# Mutational analysis of a minibinder against archaeal ribosomal protein eL30

A site made largely of loops poses a mixed chemical problem. Its exposed backbone groups need new hydrogen-bond partners when water is displaced, while the nonpolar side chains among them favor burial. The target here, large ribosomal subunit protein eL30 from a Candidatus Diapherotrites archaeon, presented such a site to a helical minibinder of 92 residues.

Target sequence: MDANIEIRRAVDTGKVLFGTRESEYSLKMGEGQILILPQNTPVLNVEMLTHVASLSNIPVYRFNGTALELGSVCGKPFVISSLLVLDQGKSKASELTNAPQAAAPEQVSEHNEDAPAKPKRARKKKAVAEDEEN

Starting binder sequence: MSKRERIARLLEEIRRAKEAFDAGDESYQYINDDQRNELLRLAGPRQRRRLRRMERRLWRLRRRGASLEEIFRRFLRGMEELAAERARELAQ

In silico complex, binder last:
Amino acid sequence: MDANIEIRRAVDTGKVLFGTRESEYSLKMGEGQILILPQNTPVLNVEMLTHVASLSNIPVYRFNGTALELGSVCGKPFVISSLLVLDQGKSKASELTNAPQAAAPEQVSEHNEDAPAKPKRARKKKAVAEDEEN
Amino acid sequence: MSKRERIARLLEEIRRAKEAFDAGDESYQYINDDQRNELLRLAGPRQRRRLRRMERRLWRLRRRGASLEEIFRRFLRGMEELAAERARELAQ
């Protein structure tokens, strides 16, 4: 199962919410099939959203990438810090967390903090080149 | 809090994000969907249509090979334009 394909299919054929505020509201109402969080969402938001999701028995999938990459997977030109799937449509997005023992979760849980965001093209060199502001 | 105050706060956040992005500050990675959603809540129908049209146009540019950085820069600029226009409308 390719997570990127299933996530995009959920966006294209189903119903999703973008953003931590919208996700929190809907999770508190017990709505949602799966919550998808990228690796660089602020820790307090991850903790809050995961807690609210657990109260409604909504699984949480940690997308292996940054919020910018998640936006690109969803076909959006903005950062997606939280993606709540309300209706997976034709996708298998709700099954992203259903892998029974095969994923060797012990390694995954200990590596989450080291997710190597692909922040690459921050253009720091250009900022330095403009250092001649006089 | 009034719509006028909310749009002014949002505009300030967008401008900060643009400055950070132009300076190569990695904090630009955290300008998120919440700000886009707040603009949709505060905008008038014209601004909403223009934002959604811009989103489609930028997605097509992305498919044509534009970098994620270029797409994000254009998105921030477009959000700033729409928020500034709305702020002027609400100040009247």

All structures and binding outcomes were predicted by a computer model, and none was measured. Each variant was compared with the baseline, meaning the best design up to that point. Mutations always refer to the binder, and target residues are identified as such.

## The helix 3 contacts and the helix 5 edge

The first variant combined I31L/D33E. Binder I31 only grazed target V79, whereas D33 lay among target F18, G19, F78, I80 and S81 and hydrogen-bonded to G19, V79 and S81. Predicted binding was much weaker. E33 kept the bonds to the backbone of target G19 and S81 but lost those to V79 and the S81 side chain, L31 made no lasting contact, and the binder shifted. Glutamate may have been too long for this niche, although the pair did not isolate its effect.

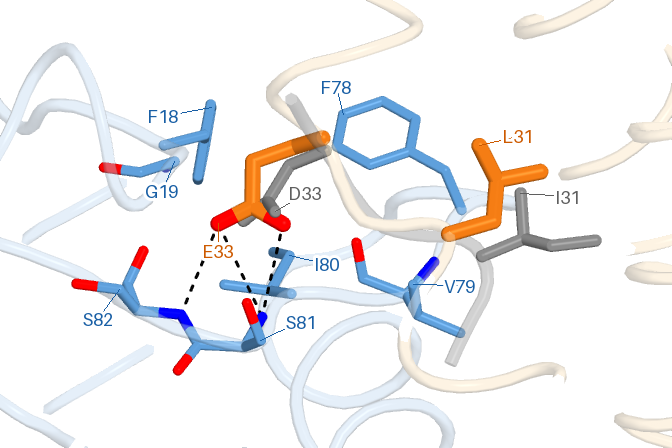
Binder D33E and I31L near target F18, G19 and F78 through S82, with old side chains in gray, new ones in orange and target residues in blue. The close-ups each come from a single predicted structure, whose polar contacts are dashed; the description keeps to bonds found in a majority of the models.

R36V/L68N altered an arginine that rested against target F78 and a helix 5 leucine that touched target L68 and S72. The pair was predicted to weaken binding. V36 still met target F78, and N68 added a hydrogen bond to target S72, but the binder moved and lost the salt bridge from its E38 to target R21. Either mutation could have caused the decline.

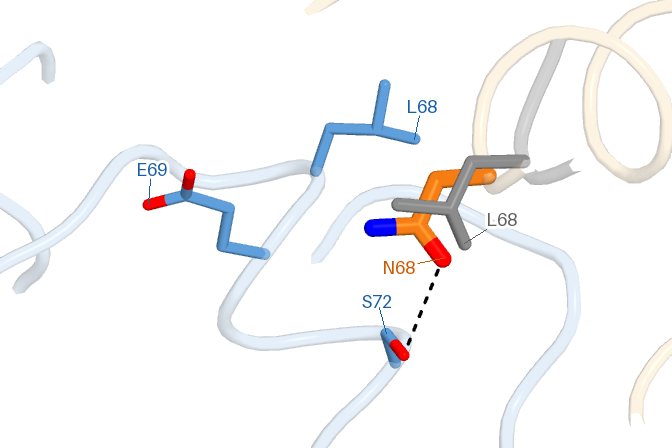
Binder L68N beside target L68, E69 and S72.

## Helices 4 and 5 over the nonpolar surface

E55K/F75V changed two residues, on helices 4 and 5 respectively, that both covered target P77 and F78. This variant was predicted to diminish binding sharply. In the altered pose, V75 had no stable contact and K55 merely brushed D131 and E132 in the target's tail. Uncovering the proline and phenylalanine was a likely cost.

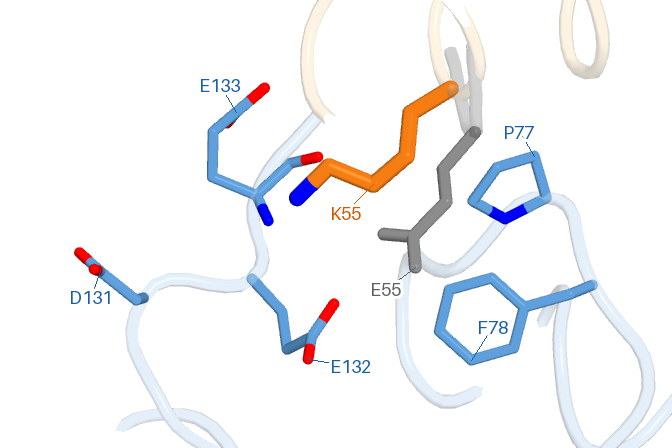
Binder E55K with target P77, F78 and D131 through E133, the old binder overlaid on the new pose.

E55F alone placed an aromatic ring where the glutamate had met target P77 and F78. Predicted binding was far weaker. F55 touched the same two residues, but the binder was displaced. The contacts gave no clear explanation, though a rigid ring may have fitted less easily than a flexible chain.

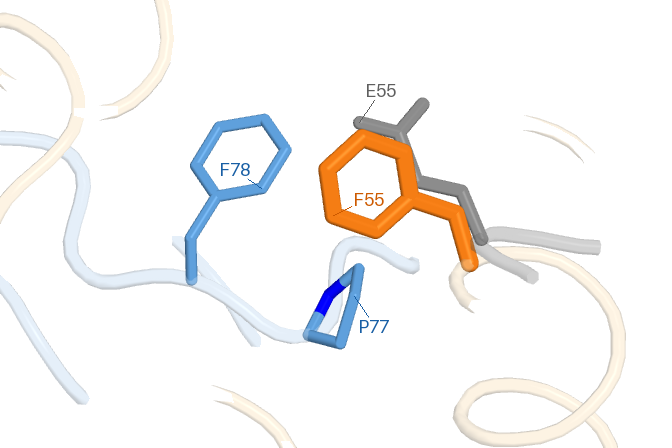
Binder E55F against target P77 and F78.

L68A shortened the binder leucine that lay against target L68 and S72. It was predicted to strengthen binding and was carried forward in the new baseline. A68 still touched target L68, while binder R62 gained a hydrogen bond to target S72, binder E69 reached target L68, and binder F72 reached target F78. The smaller side chain probably let its neighbors settle closer to the target.

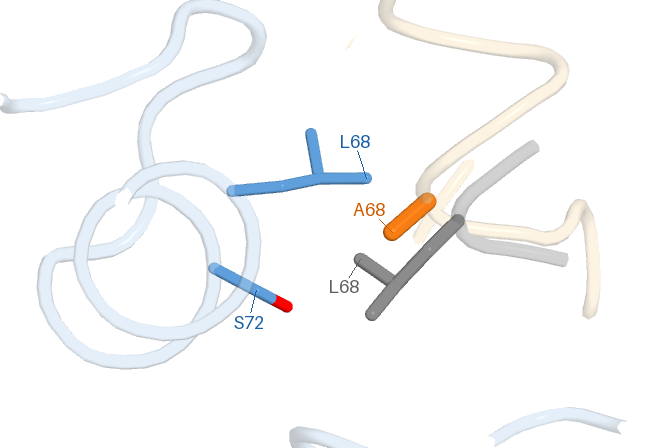
Binder L68A next to target L68 and S72.

## The rim of the interface and the flanks of helix 3

In E26L/N32M, the original glutamate had no persistent target contact, and the asparagine leaned on target V79. Predicted binding was weaker than for the L68A baseline. M32 met target F78 instead, and the binder shifted, with D33 losing its packing against target I80 and S81. New contacts, including a salt bridge from binder E13 to target R21, apparently did not make up for the disturbance to helix 3.

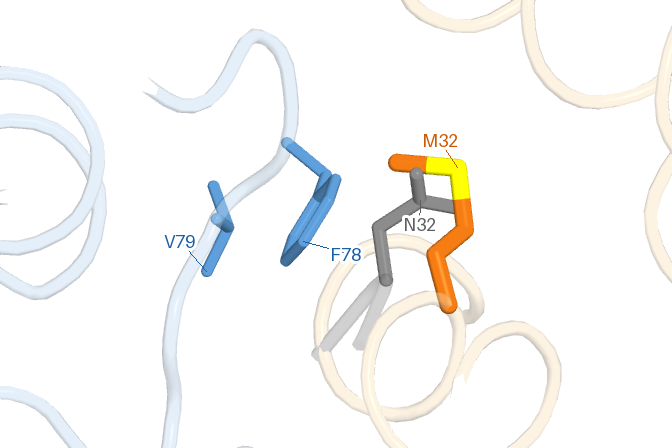
Binder N32M with target F78 and V79.

W59F/E69D reduced two side chains while preserving their chemical class. W59 had spanned target R8, S72 and G75, and binder E69 had touched target L68. Together the mutations were predicted to weaken binding greatly. F59 no longer reached target S72, and D69 scarcely met target L68. Reduced reach may have contributed, but these modest changes did not readily explain so large an effect.

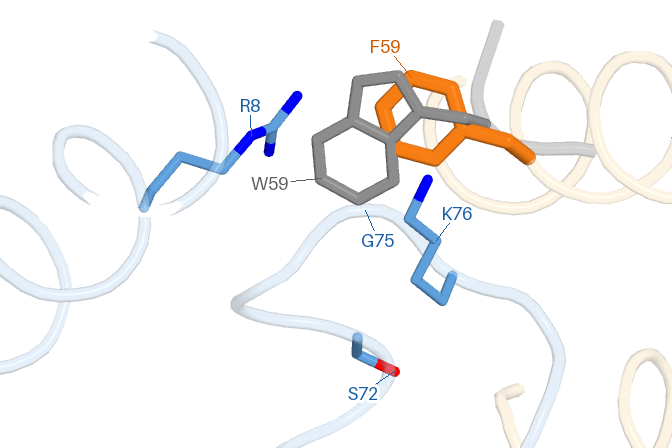
Binder W59F among target R8, S72, G75 and K76.

Q29Y/I71F introduced rings in place of a glutamine that skimmed target N40 and an isoleucine that sat against target P77. Predicted binding was much weaker. Y29 gained contact with target N40 and V79, but F71 lost hold of target P77, and the bond from binder R62 to target S72 disappeared. The losses along helices 4 and 5 may have outweighed the gain, though neither mutation was tested alone.

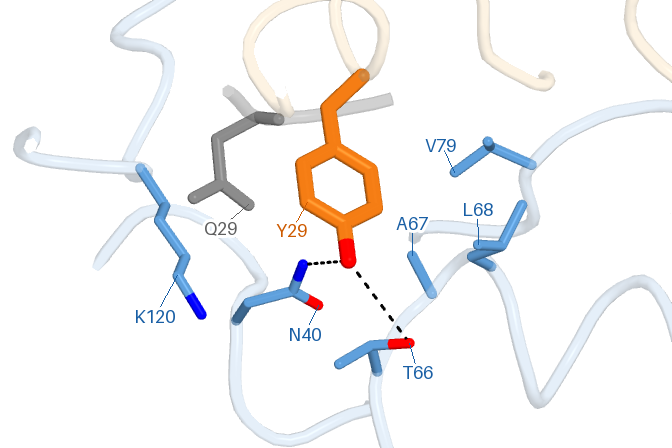
Binder Q29Y near target N40, A67, L68 and V79, the old binder overlaid on the new pose.

N37F/E69W replaced an asparagine that hydrogen-bonded to the backbone of target F18 and touched target E22, along with the glutamate beside target L68. The combination was predicted to diminish binding substantially. The new rings contacted target F18 and L68 respectively, but the bond to F18 was gone, as were those from binder D33 and D34 to target G19 and T20. A phenylalanine side chain cannot replace an amide's hydrogen bond, which plausibly unsettled the nearby polar network.

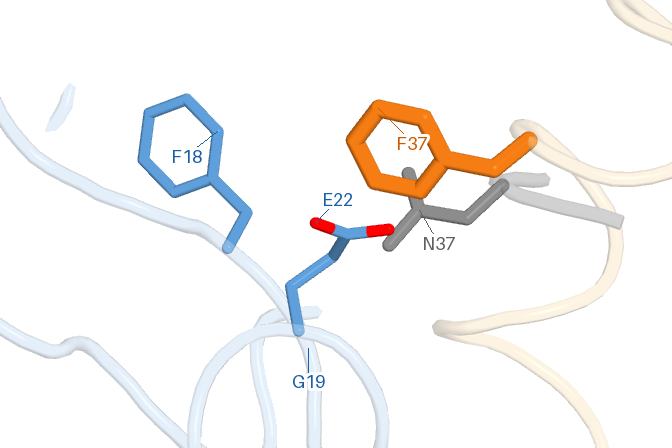
Binder N37F beside target F18, G19 and E22.

D22E/R62L paired a helix 1 position lacking regular target contact with the arginine that hydrogen-bonded to target S72. Predicted binding became far weaker. Binder E22 remained unengaged, L62 touched target S72 without bonding to it, and binder F72 lost target F78. Removing the polar group at position 62 seemed the likelier cause.

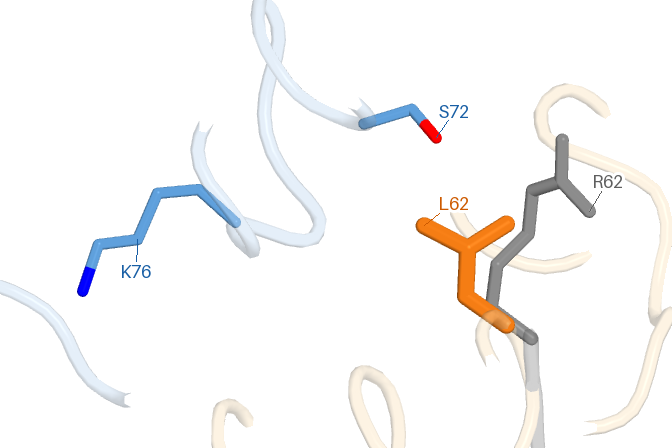
Binder R62L with target S72 and K76, the old binder overlaid on the new pose.

R36V was next made alone, shortening the side chain that lay along target F78. It was predicted to weaken binding markedly. Valine kept that contact, but the binder moved and D34 lost a hydrogen bond to target T20, even as binder E55 gained a salt bridge to target K76. The long arginine may have helped set the position of helix 3. The result also suggested that R36V had contributed to the decline of R36V/L68N.

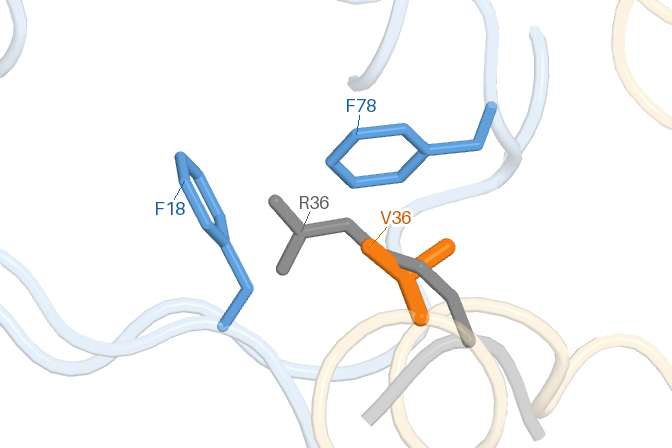
Binder R36V near target F18 and F78.

I31D/W59D put aspartates in place of the isoleucine that grazed target V79 and the tryptophan that covered target R8, S72 and G75. The pair was predicted to boost binding and joined L68A in the baseline. D31 had no stable contact, and D59 touched only target G75. Elsewhere, binder E26 and N32 gained hydrogen bonds to target N40 and the V79 backbone, while binder D34 and R62 lost bonds to target T20 and S72. The benefit may therefore have been indirect, arising from closer engagement around helix 2, and could not be assigned to either mutation.

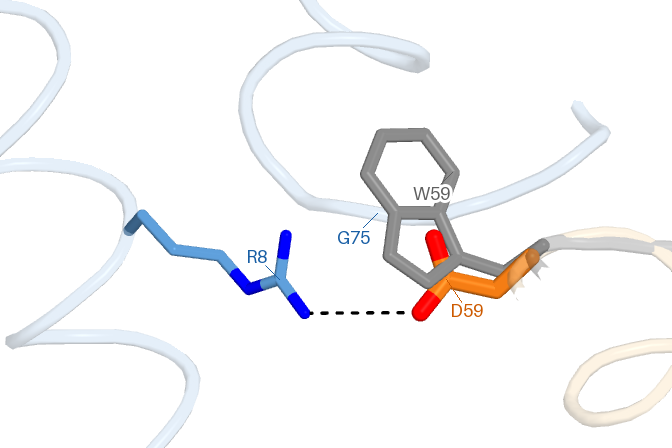
Binder W59D with target R8 and G75, the old binder overlaid on the new pose.

## The contacts of helices 2, 3 and 4

D33E alone lengthened the aspartate that now hydrogen-bonded to the backbone of target G19, S81 and S82 and to the S81 side chain. Predicted binding was much weaker. E33 kept its bonds to target S81 but lost those to G19 and S82, and binder Q29 let go of the backbone of target A67 and L68. Because the charge was unchanged, the result pointed to geometry, with one extra methylene probably misplacing the carboxylate.

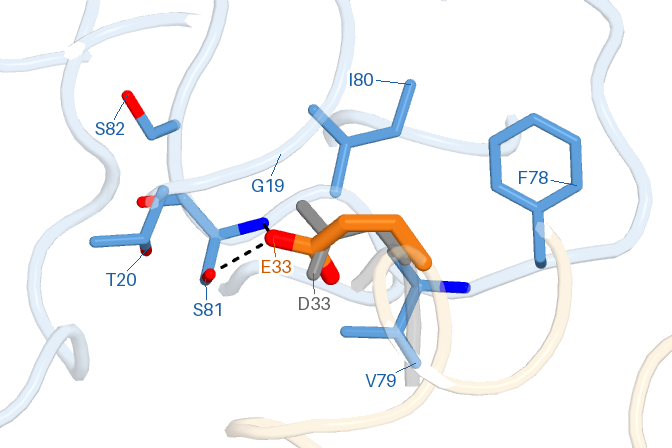
Binder D33E among target G19, T20 and F78 through S82.

Q29E converted an amide to a carboxylate of similar size. In this baseline, Q29 hydrogen-bonded to target N40 and the backbone of target A67 and L68, and also rested on target L68 and V79. The mutation was predicted to diminish binding severely. E29 touched only target P42, the pose changed, and binder E26 lost target N40. The site may have needed the amide's hydrogen-bond donor or tolerated a charge poorly.

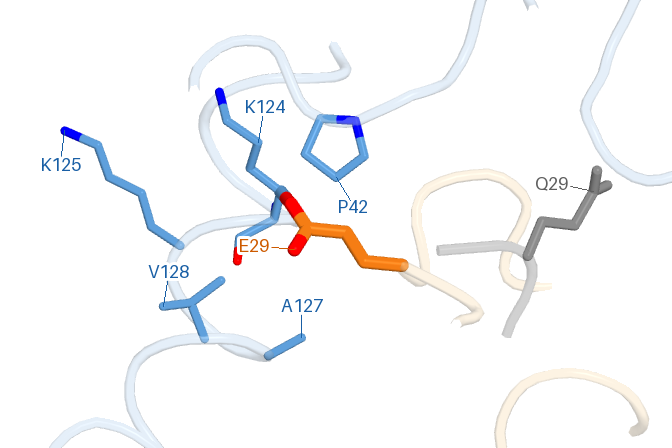
Binder Q29E with target P42, K124, K125, A127 and V128, the old binder overlaid on the new pose.

N37H/E69M changed the asparagine bonded to the backbone of target F18 and the glutamate touching target L68. Predicted binding was far weaker. Both contacts survived, and H37 also met target E22, so the local changes did not explain the outcome. The cost may have lain in the hydrogen bonds lost from binder E26 and N32 to target N40 and V79.

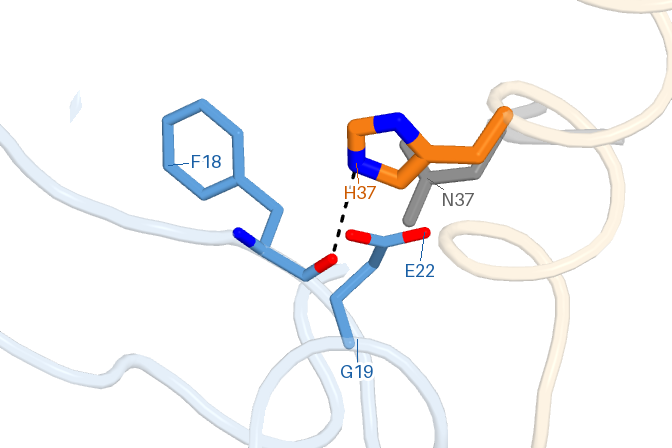
Binder N37H near target F18, G19 and E22.

R62K exchanged one cation for another where the arginine sat close to the similarly charged target R8. Predicted binding was essentially unchanged, and the baseline retained R62. K62 lay against target S72 and hydrogen-bonded to its backbone. Either long, basic side chain appeared acceptable here, and the added bond brought no evident advantage.

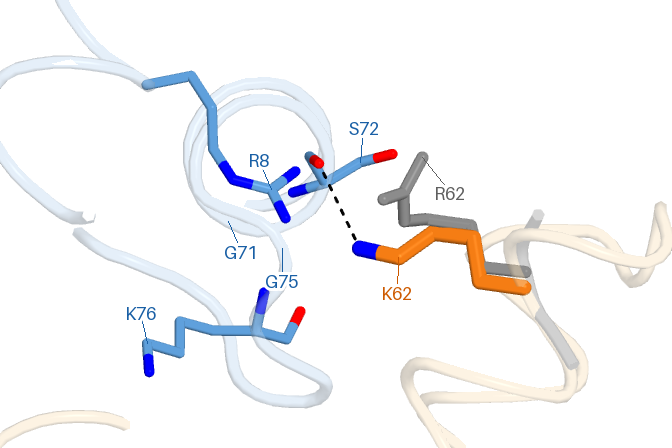
Binder R62K among target R8, G71, S72, G75 and K76.

D33T substituted a neutral, branched residue for the aspartate bonded to target G19, S81 and S82. It was predicted to weaken binding greatly. T33 touched target F18 and G19 but bonded only to the V79 backbone, and binder E26 and Q29 lost bonds to target N40 and A67. A hydroxyl probably could not satisfy the backbone groups that the carboxylate had gathered around it.

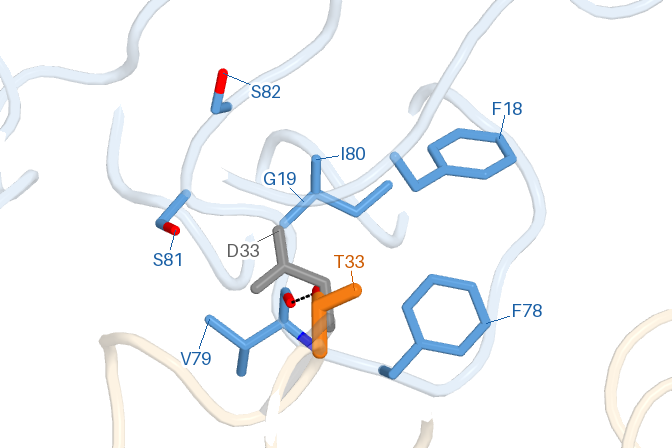
Binder D33T with target F18, G19 and F78 through S82.

Y28N removed the helix 2 aromatic ring that rested on target V79. Predicted binding was much weaker. N28 made no lasting contact, and binder E26 and Q29 both lost their hydrogen bonds to target N40, although binder D33 and R62 gained contacts elsewhere. The tyrosine likely helped hold helix 2 where its polar neighbors could reach their partners.

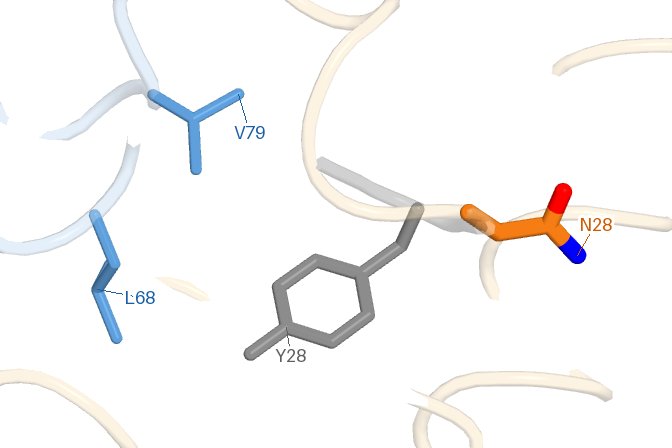
Binder Y28N beside target L68 and V79.

## The interface as a whole

The best design carried I31D/W59D/L68A. Its predicted binding was far stronger than that of the starting design, and its interface was modelled with confidence.

Final binder sequence: MSKRERIARLLEEIRRAKEAFDAGDESYQYDNDDQRNELLRLAGPRQRRRLRRMERRLDRLRRRGASAEEIFRRFLRGMEELAAERARELAQ

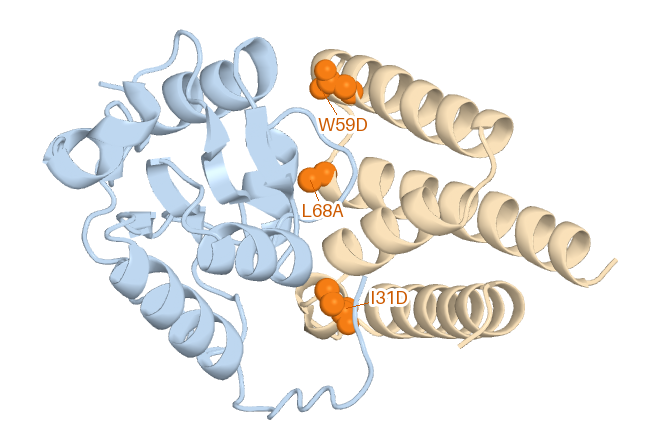
The final complex, with the target in pale blue, the binder in pale orange and the side chains that differ from the start as orange spheres.

The predictions favored a binder that met the target's exposed backbone with precisely sized polar groups. The clearest case was aspartate at binder position 33, facing target G19, S81 and S82, where neither glutamate nor threonine served. Single mutations also supported a neutral glutamine at 29, a tyrosine at 28 against target V79, and a long arginine at 36 along target F78. Paired mutations suggested keeping asparagine at 32 and 37.

Over target P77 and F78, the favored designs retained binder E55 and the nonpolar L58, I71, F72 and F75. Nearby, the predictions preferred a small alanine at binder position 68, accepted arginine or lysine at 62, and favored aspartates at 31 and 59 as a pair. They argued against a bulky ring at 55 and, less certainly, against rings at 37 and 71, a smaller residue at 75, a nonpolar residue at 62, or replacement of binder E69.